# Tuning a nanobody against CutA1

The starting design is a nanobody that sits on a helical patch and adjoining loop of the CutA1 divalent ion tolerance protein from Methylocella silvestris, using CDR2, CDR3 and much of one framework face.

Target sequence: MKLFYVTLNTIDEARRIARAALEQRVAVCCNWFPITCAYRWDEEIKEEPEIVLLIKTQDGRRASIEAIVGSVVDYVNCIVELAPSSVNTAFLDWLDRDAPS

Starting nanobody: EVQLVESGGGLVQAGGSLRLSCVASGITIEDRGMAWYRQPPGNERDWVATIAPDVTLYADSVKGRFTVSRDNAKNTLYLQMNSLEPEDTATYYCWDRSRNIWGQGTLVTVSS

Here is the predicted structure of the unmutated complex.
Amino acid sequence: MKLFYVTLNTIDEARRIARAALEQRVAVCCNWFPITCAYRWDEEIKEEPEIVLLIKTQDGRRASIEAIVGSVVDYVNCIVELAPSSVNTAFLDWLDRDAPS
Amino acid sequence: EVQLVESGGGLVQAGGSLRLSCVASGITIEDRGMAWYRQPPGNERDWVATIAPDVTLYADSVKGRFTVSRDNAKNTLYLQMNSLEPEDTATYYCWDRSRNIWGQGTLVTVSS
Repeated sequence: MKLFYVTLNTIDEARRIARAALEQRVAVCCNWFPITCAYRWDEEIKEEPEIVLLIKTQDGRRASIEAIVGSVVDYVNCIVELAPSSVNTAFLDWLDRDAPS
Repeated sequence: EVQLVESGGGLVQAGGSLRLSCVASGITIEDRGMAWYRQPPGNERDWVATIAPDVTLYADSVKGRFTVSRDNAKNTLYLQMNSLEPEDTATYYCWDRSRNIWGQGTLVTVSS
């Protein structure tokens, strides 16, 4: 299992990416939620609303996840691929049933 | 140095066909997510098509008319455009999202 952490500007972007990833069977489950992003820009600390999209999927999906994100947004954003140290077996079994043939 | 170079654009009449090429150097396009975008005159860039190992996607406006493909031996991305319409007039760009590398673009003009 892999977990992708994706930062976006709007809920609409997150919904569109999640729908595409699920329809293409590149993702099994997606969650999104609003966050506040703080960052340095020029000589200031700025705070902006953002959306985090979490994508749960099988191994080997990085290139396809990036491609689907790129079909919705053309700006540079964060796409972090995380490998969980452990996952409950029942969830892994459920996740593996959605693997494409 | 990583470069993407588009070619194959030109003037074509409505209903015609063109094949665009995007030759990559400095990266290998195999197993990467690659995309075609277009920018109509005086407008923002619009997504056209995406290809990756497990997925091929098209914007609704081009679905059934355009086909994205790649030749890994030539390190080249293609966009076959059929049944062209005046609304397809734009500068077409290929994009490697992973490195955020854009080509310089190739102009397609579809006359009615």

All structures and binding changes here are computational predictions, and none has been checked by experiment. Residues are numbered sequentially along each chain, without an antibody numbering scheme.

In CDR2, Thr50 rests on target Ala67 and Pro53 on target Ala63. Binder Asp54 makes polar contacts with target Arg61 and Ser64, while binder Val55 and Leu57 both lean on target Gln24.

From the framework, Trp47 covers target Ser71, Tyr37 hydrogen-bonds to the backbone of target Gly70, and Arg45 forms a salt bridge with target Asp74. In CDR3, Trp95 lies against target Gly70 and Asp74, Arg97 reaches target Asn77 and Ile79, and Asn100 meets target Val76. This is the first working design, and every mutation below is in the binder.

## Design 1: Leu57→Lys/Arg97→Leu/Asn100→Arg

With Leu57→Lys/Arg97→Leu/Asn100→Arg, predicted binding weakens sharply.

In the working design, Leu57 lies against target Gln24 and Ile68, and Asn100 against target Val76. Binder Arg97 runs along target Glu66 and Ile79 and hydrogen-bonds to target Asn77. The variant has no reliable pose, so any explanation is inference, but it puts charges at two hydrophobic contacts and removes a hydrogen-bond donor. The starting design stays.

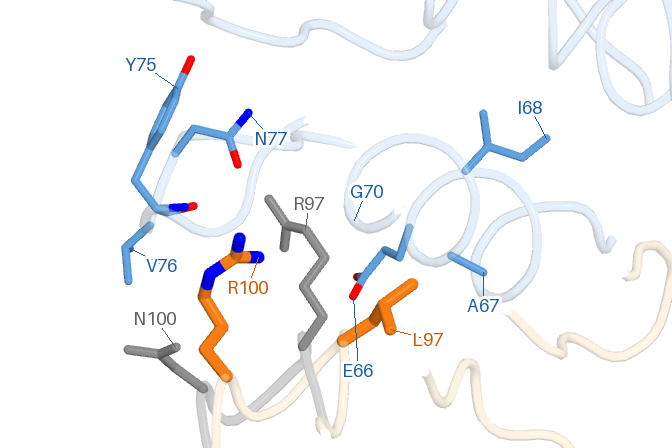
Arg97→Leu and Asn100→Arg overlaid on the earlier pose near target Glu66, Val76 and Asn77, with old side chains gray, new ones orange and target residues blue. Only one of the repeated predictions is pictured each time, with dashes for its possible hydrogen bonds; some don't hold up in repeat predictions, and the text doesn't count them.

## Design 2: Thr50→Ala/Ala52→Val/Arg97→Gly

Following Thr50→Ala/Ala52→Val/Arg97→Gly, the modelled complex is far less stable, and the mutations are dropped.

Alanine shortens the side chain resting on target Ala67, and valine adds bulk where Ala52 only grazes target Ala63, Ser64 and Ala67. Glycine removes the whole reach to target Asn77 and Ile79. That looks costly, but without a dependable structure or single mutants the effects cannot be separated.

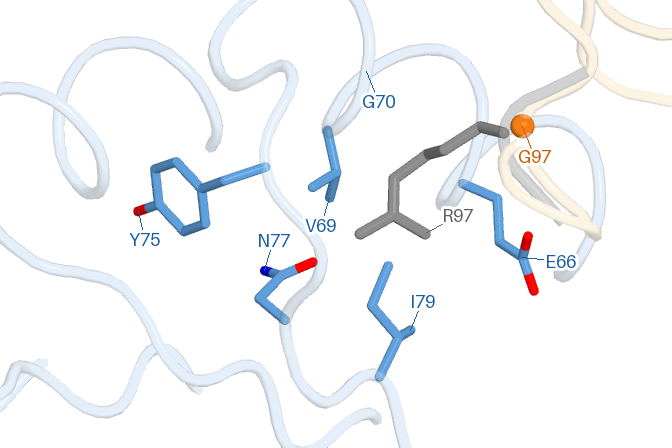
Arg97→Gly overlaid on the earlier pose, with target Glu66, Asn77 and Ile79.

## Design 3: Asp31→Glu/Pro53→Asn/Thr56→Ser

Benchmarked against the working design, Asp31→Glu/Pro53→Asn/Thr56→Ser ranks far lower for predicted binding.

Binder Asp31 and Thr56 only brush target Ala63 and Gln24, respectively, and their replacements are conservative. Binder Pro53 sits against target Ala63, and since proline restricts the backbone, replacing it could also loosen CDR2. The variant's placement is too uncertain to confirm this, and nothing is kept.

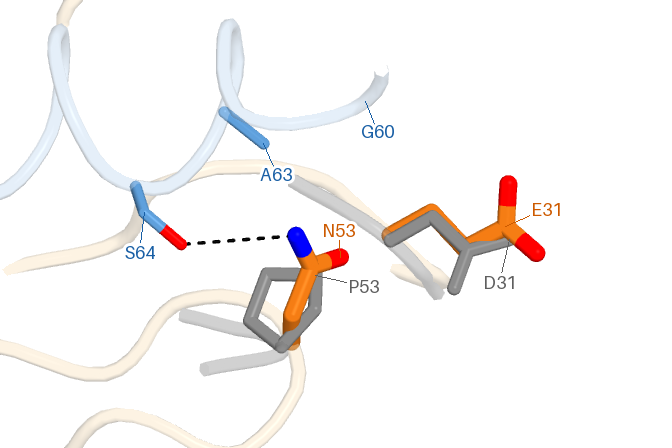
Pro53→Asn and Asp31→Glu with target Gly60, Ala63 and Ser64.

## Design 4: Val55→Asp/Arg97→Lys/Ser98→Val

Val55→Asp/Arg97→Lys/Ser98→Val versus the working design: a large predicted advantage to the working design, which stays.

Binder Val55 contacts target Gln24 and Ser64, and aspartate there may have to shed water without gaining a good partner. Lysine preserves the charge at position 97, while valine replaces a serine that hardly reaches target Glu66. No convincing pose emerges, and no single mutation can be blamed.

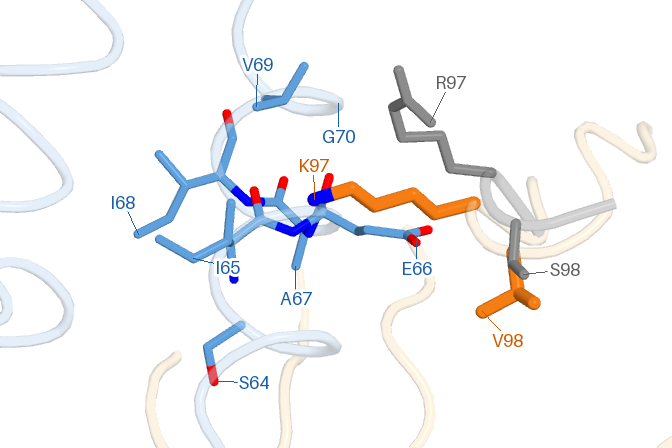
Arg97→Lys and Ser98→Val overlaid on the earlier pose, beside target residues Ser64 through Gly70.

## Design 5: Asp54→Tyr/Arg97→Leu/Ser98→Arg

The binder receives Asp54→Tyr/Arg97→Leu/Ser98→Arg. The predicted outcome for binding is a steep decline.

Tyrosine cannot reproduce Asp54's salt bridge to target Arg61 and may disturb its hydrogen bonds to target Ser64. Leucine's side chain cannot hydrogen-bond to target Asn77. Arginine near target Glu66 looks complementary on paper, yet the combination has no trustworthy pose and is discarded.

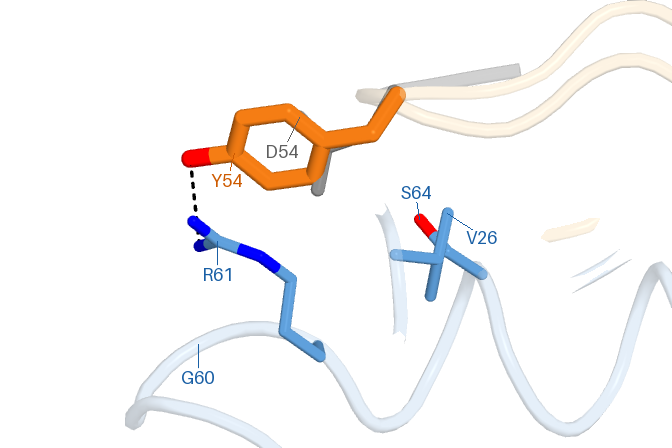
Asp54→Tyr with target Val26, Gly60, Arg61 and Ser64.

## Design 6: Met34→Ile/Val55→Leu/Ser98→Asp

For Met34→Ile/Val55→Leu/Ser98→Asp, the computed verdict is beneficial.

Binder Leu55 keeps valine's contacts with target Gln24 and Ser64 and extends to target Ile68. Position 34 has no consistent target contact before or after. Binder Asp98 puts a negative charge close to target Glu66, and the salt bridge from binder Asp54 to target Arg61 disappears.

The added hydrophobic contact plausibly outweighs those costs, although this design does not isolate it. All three mutations enter the working design.

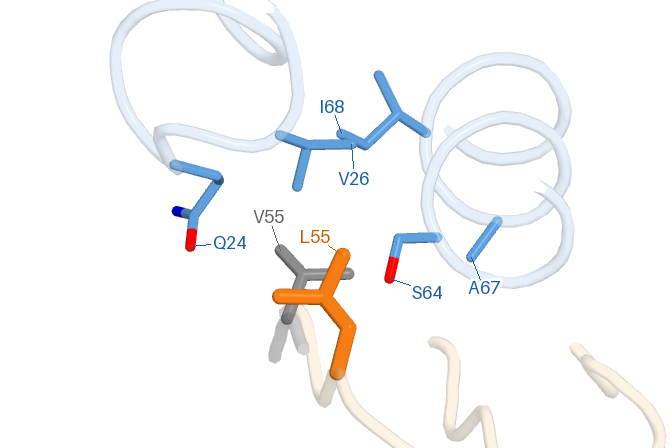
Val55→Leu with target Gln24, Ser64 and Ile68.

## Design 7: Arg97→Asp

With Arg97→Asp, binding is predicted to weaken greatly.

In the updated working design, Arg97's one clear contact is target Ile79. Aspartate is much shorter and brings another negative charge beside binder Asp98, which is already near target Glu66. Lost reach and repulsion are both reasonable explanations, though the variant cannot be placed reliably. Arginine stays.

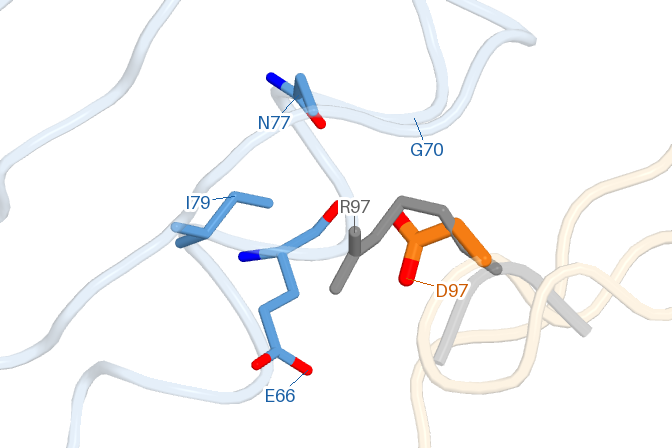
Arg97→Asp with target Glu66, Gly70, Asn77 and Ile79.

## Design 8: Pro53→Gly/Leu55→Glu/Leu57→His

Following Pro53→Gly/Leu55→Glu/Leu57→His, the complex is expected to be much less stable.

Both leucines normally cover target Gln24 and Ile68, and charged or polar replacements probably suit the isoleucine poorly. Glycine also removes the ring resting on target Ala63 and frees the backbone. The model finds no clear binding arrangement, and the set is rejected.

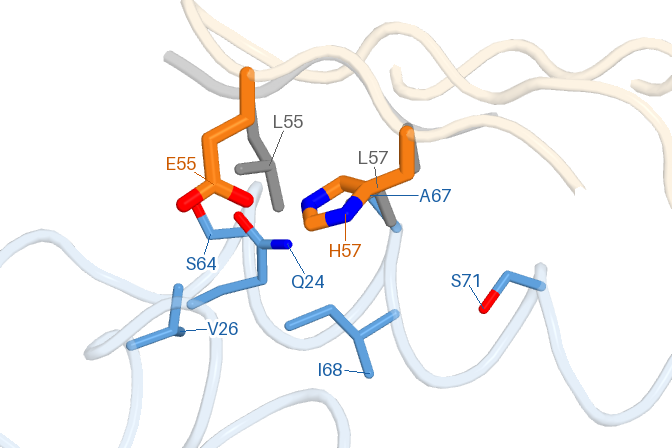
Leu55→Glu and Leu57→His overlaid on the earlier pose, with target Gln24, Ser64 and Ile68.

## Design 9: Leu57→Gln

Compared with the working design, Leu57→Gln ranks far lower for predicted binding.

Leucine fits against target Gln24 and Ile68, whereas glutamine only skims target Gln24, Ala67, Ile68 and Ser71. The side chains are similar in size, so this single mutation suggests that the site needs leucine's branched, nonpolar surface. Leu57 is retained.

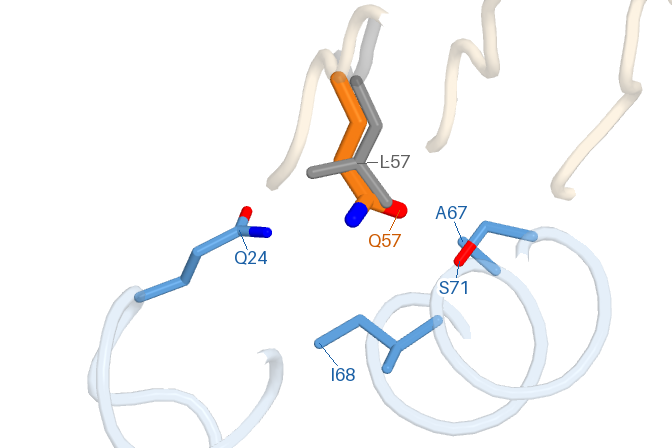
Leu57→Gln with target Gln24, Ala67, Ile68 and Ser71.

## Design 10: Ile34→Met/Leu55→Val/Arg97→Asn

Ile34→Met/Leu55→Val/Arg97→Asn versus the working design: predicted binding heavily favors the working design.

Two mutations restore starting residues, including the valine that falls short of target Ile68 in the starting complex. Asparagine can donate hydrogen bonds but may be too short to reach target Ile79. With the pose unresolved these remain guesses, and none of the mutations carries forward.

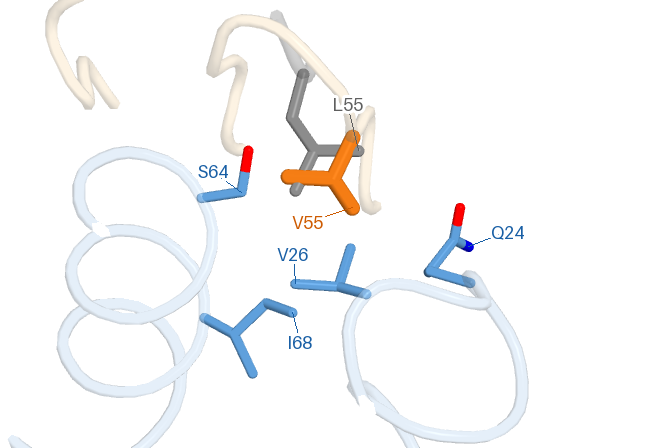
Leu55→Val with target Gln24, Val26, Ser64 and Ile68.

## Design 11: Leu55→Arg

One change is made to the binder: Leu55→Arg. The outcome is a large decline in predicted binding.

Leucine nestles among target Gln24, Ser64 and Ile68. Arginine has ample length, but its charged tip probably suits this partly hydrophobic site badly, and nearby target Arg61 could repel it. There is no dependable pose to check, and leucine stays.

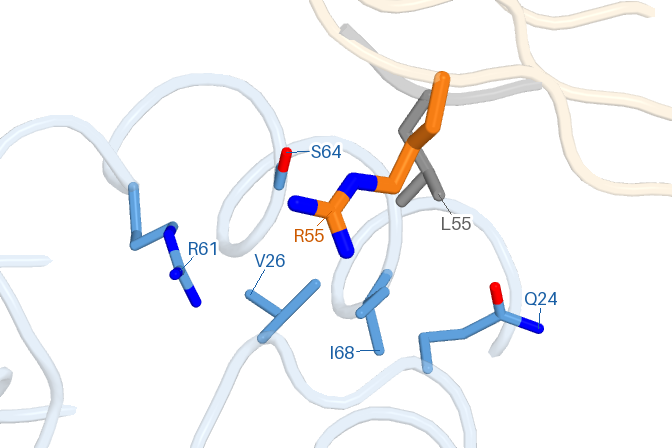
Leu55→Arg overlaid on the earlier pose, with target Gln24, Arg61, Ser64 and Ile68.

## Design 12: Leu55→Gly

For Leu55→Gly, the computed verdict is strongly detrimental, so the working design stands.

Glycine adds neither charge nor bulk, yet this variant also lacks a settled pose. That suggests leucine's contacts with target Gln24, Ser64 and Ile68 contribute in their own right, although extra loop flexibility could also hurt.

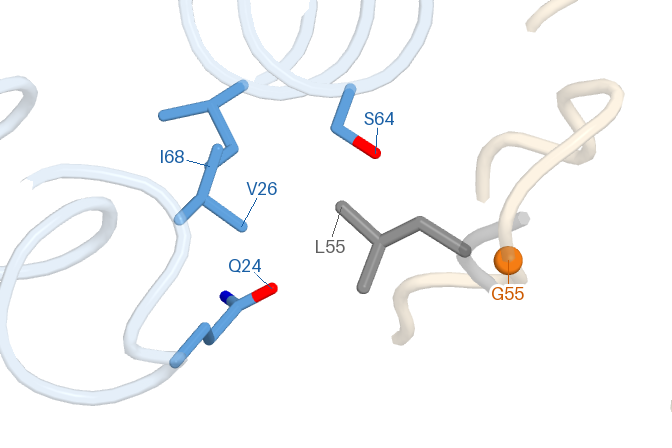
Leu55→Gly with target Gln24, Val26, Ser64 and Ile68.

## Design 13: Ala52→Ile/Leu55→Ser/Arg97→Tyr

With Ala52→Ile/Leu55→Ser/Arg97→Tyr, modelled binding falls steeply.

Isoleucine may crowd target Ala63 and Ala67, which Ala52 lightly touches. Serine likely gives up the contact with target Ile68, and tyrosine replaces a flexible cation with a rigid ring near target Ile79. The placement is uncertain, so any of these could contribute, and all are dropped.

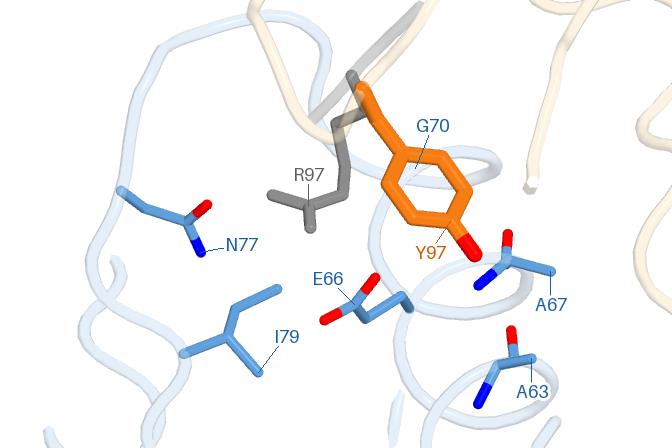
Arg97→Tyr overlaid on the earlier pose, with target Glu66, Asn77 and Ile79.

## Design 14: Arg97→Lys

Following Arg97→Lys, the complex is predicted to be more stable.

Where arginine contacts only target Ile79, lysine lies against target Val69, Gly70 and Ile79. It also hydrogen-bonds to target Asn77 and the backbone of target Tyr75. Its compact ammonium tip may fit this junction of helix and loop better than a broad guanidinium group.

Lys97 joins the working design. The same mutation appears in design 4, which suggests that the loss there comes from its companions or the different background.

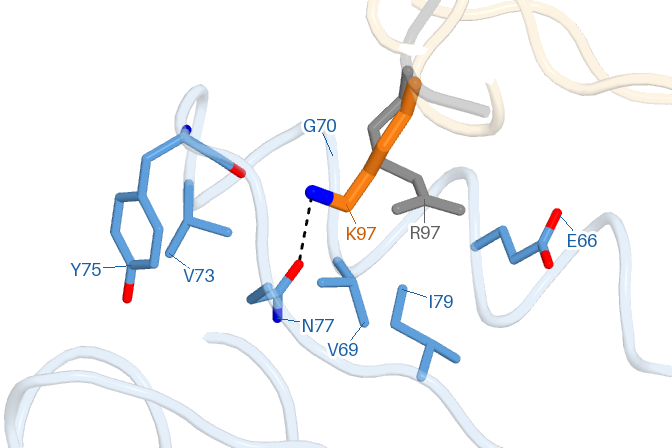
Arg97→Lys with target Val69, Gly70, Tyr75, Asn77 and Ile79.

## Design 15: Leu55→Phe/Leu57→Lys/Asp98→Lys

Benchmarked against the new working design, Leu55→Phe/Leu57→Lys/Asp98→Lys ranks much lower for predicted binding.

Lysine at 98 should relieve repulsion with target Glu66. However, both leucines over target Ile68 are replaced, one by a bulky ring and one by a charge, which may overwhelm any benefit. The variant yields no credible pose and is set aside.

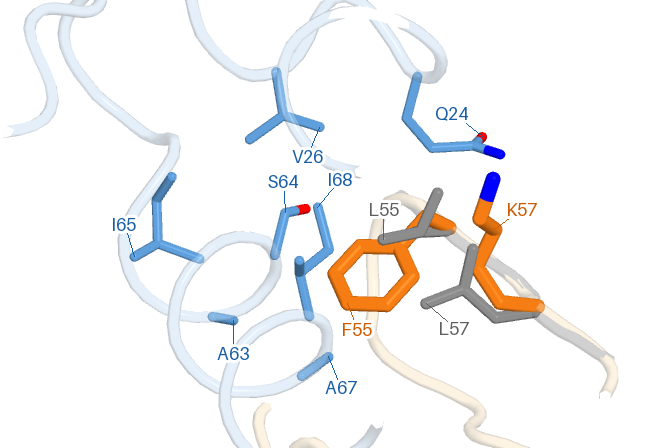
Leu55→Phe and Leu57→Lys overlaid on the earlier pose, with target Gln24, Ser64 and Ile68.

## Design 16: Asp54→Ser/Asp98→Lys/Asn100→Phe

Asp54→Ser/Asp98→Lys/Asn100→Phe versus the working design: the working design holds a wide predicted advantage and is kept.

Binder Asp54 now only grazes target Ser64, lysine would complement target Glu66, and phenylalanine could in principle suit target Val76. The existing contacts therefore do not explain the loss, and the variant offers no reliable structure to inspect.

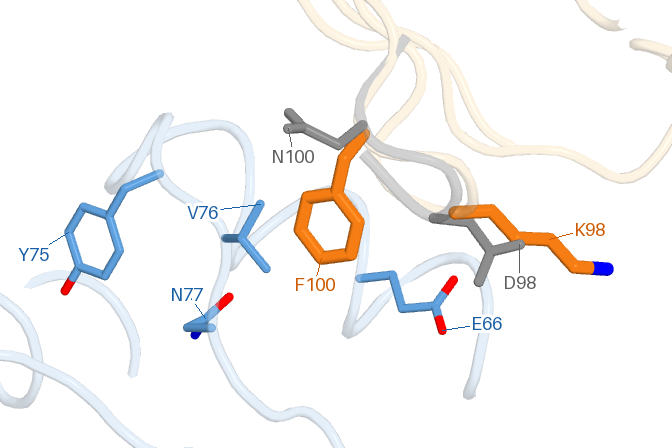
Asp98→Lys and Asn100→Phe overlaid on the earlier pose, with target Glu66, Tyr75, Val76 and Asn77.

## The best design and what CutA1 favors

The best overall is design 14, which carries Met34→Ile/Val55→Leu/Arg97→Lys/Ser98→Asp. Its predicted binding is far better than the starting design's, with moderate confidence in the modelled interface.

Final nanobody: EVQLVESGGGLVQAGGSLRLSCVASGITIEDRGIAWYRQPPGNERDWVATIAPDLTLYADSVKGRFTVSRDNAKNTLYLQMNSLEPEDTATYYCWDKDRNIWGQGTLVTVSS

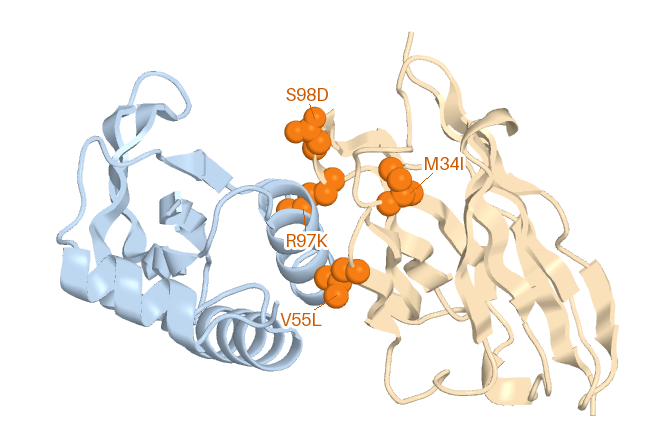
The final complex, with the target pale blue, the binder pale orange and side chains that differ from the start as orange spheres.

The predictions favor medium-sized aliphatic side chains at binder positions 55 and 57, where two leucines cover target Gln24 and Ile68. At position 97 they favor a long, slim, positive hydrogen-bond donor, with lysine reaching target Asn77 and the Tyr75 backbone. They argue against arginine or glycine at 55, glutamine at 57 and aspartate at 97, each of which is very costly alone.

Binder Tyr37, Arg45, Trp47, Trp95 and Trp102 supply aromatic surface and a salt bridge across target Gly70, Ser71 and Asp74. They are never varied, so the case for keeping them rests on modelled contacts. Binder Thr50, Pro53 and Asn100 also look worth preserving, though they change only within losing combinations.

Binder Ile34 and Asp98 are never tested alone, and Asp98 sits near a like charge, so neither should be read as a requirement. The clearest predicted preference is for Leu55, Leu57 and Lys97 on this framework face.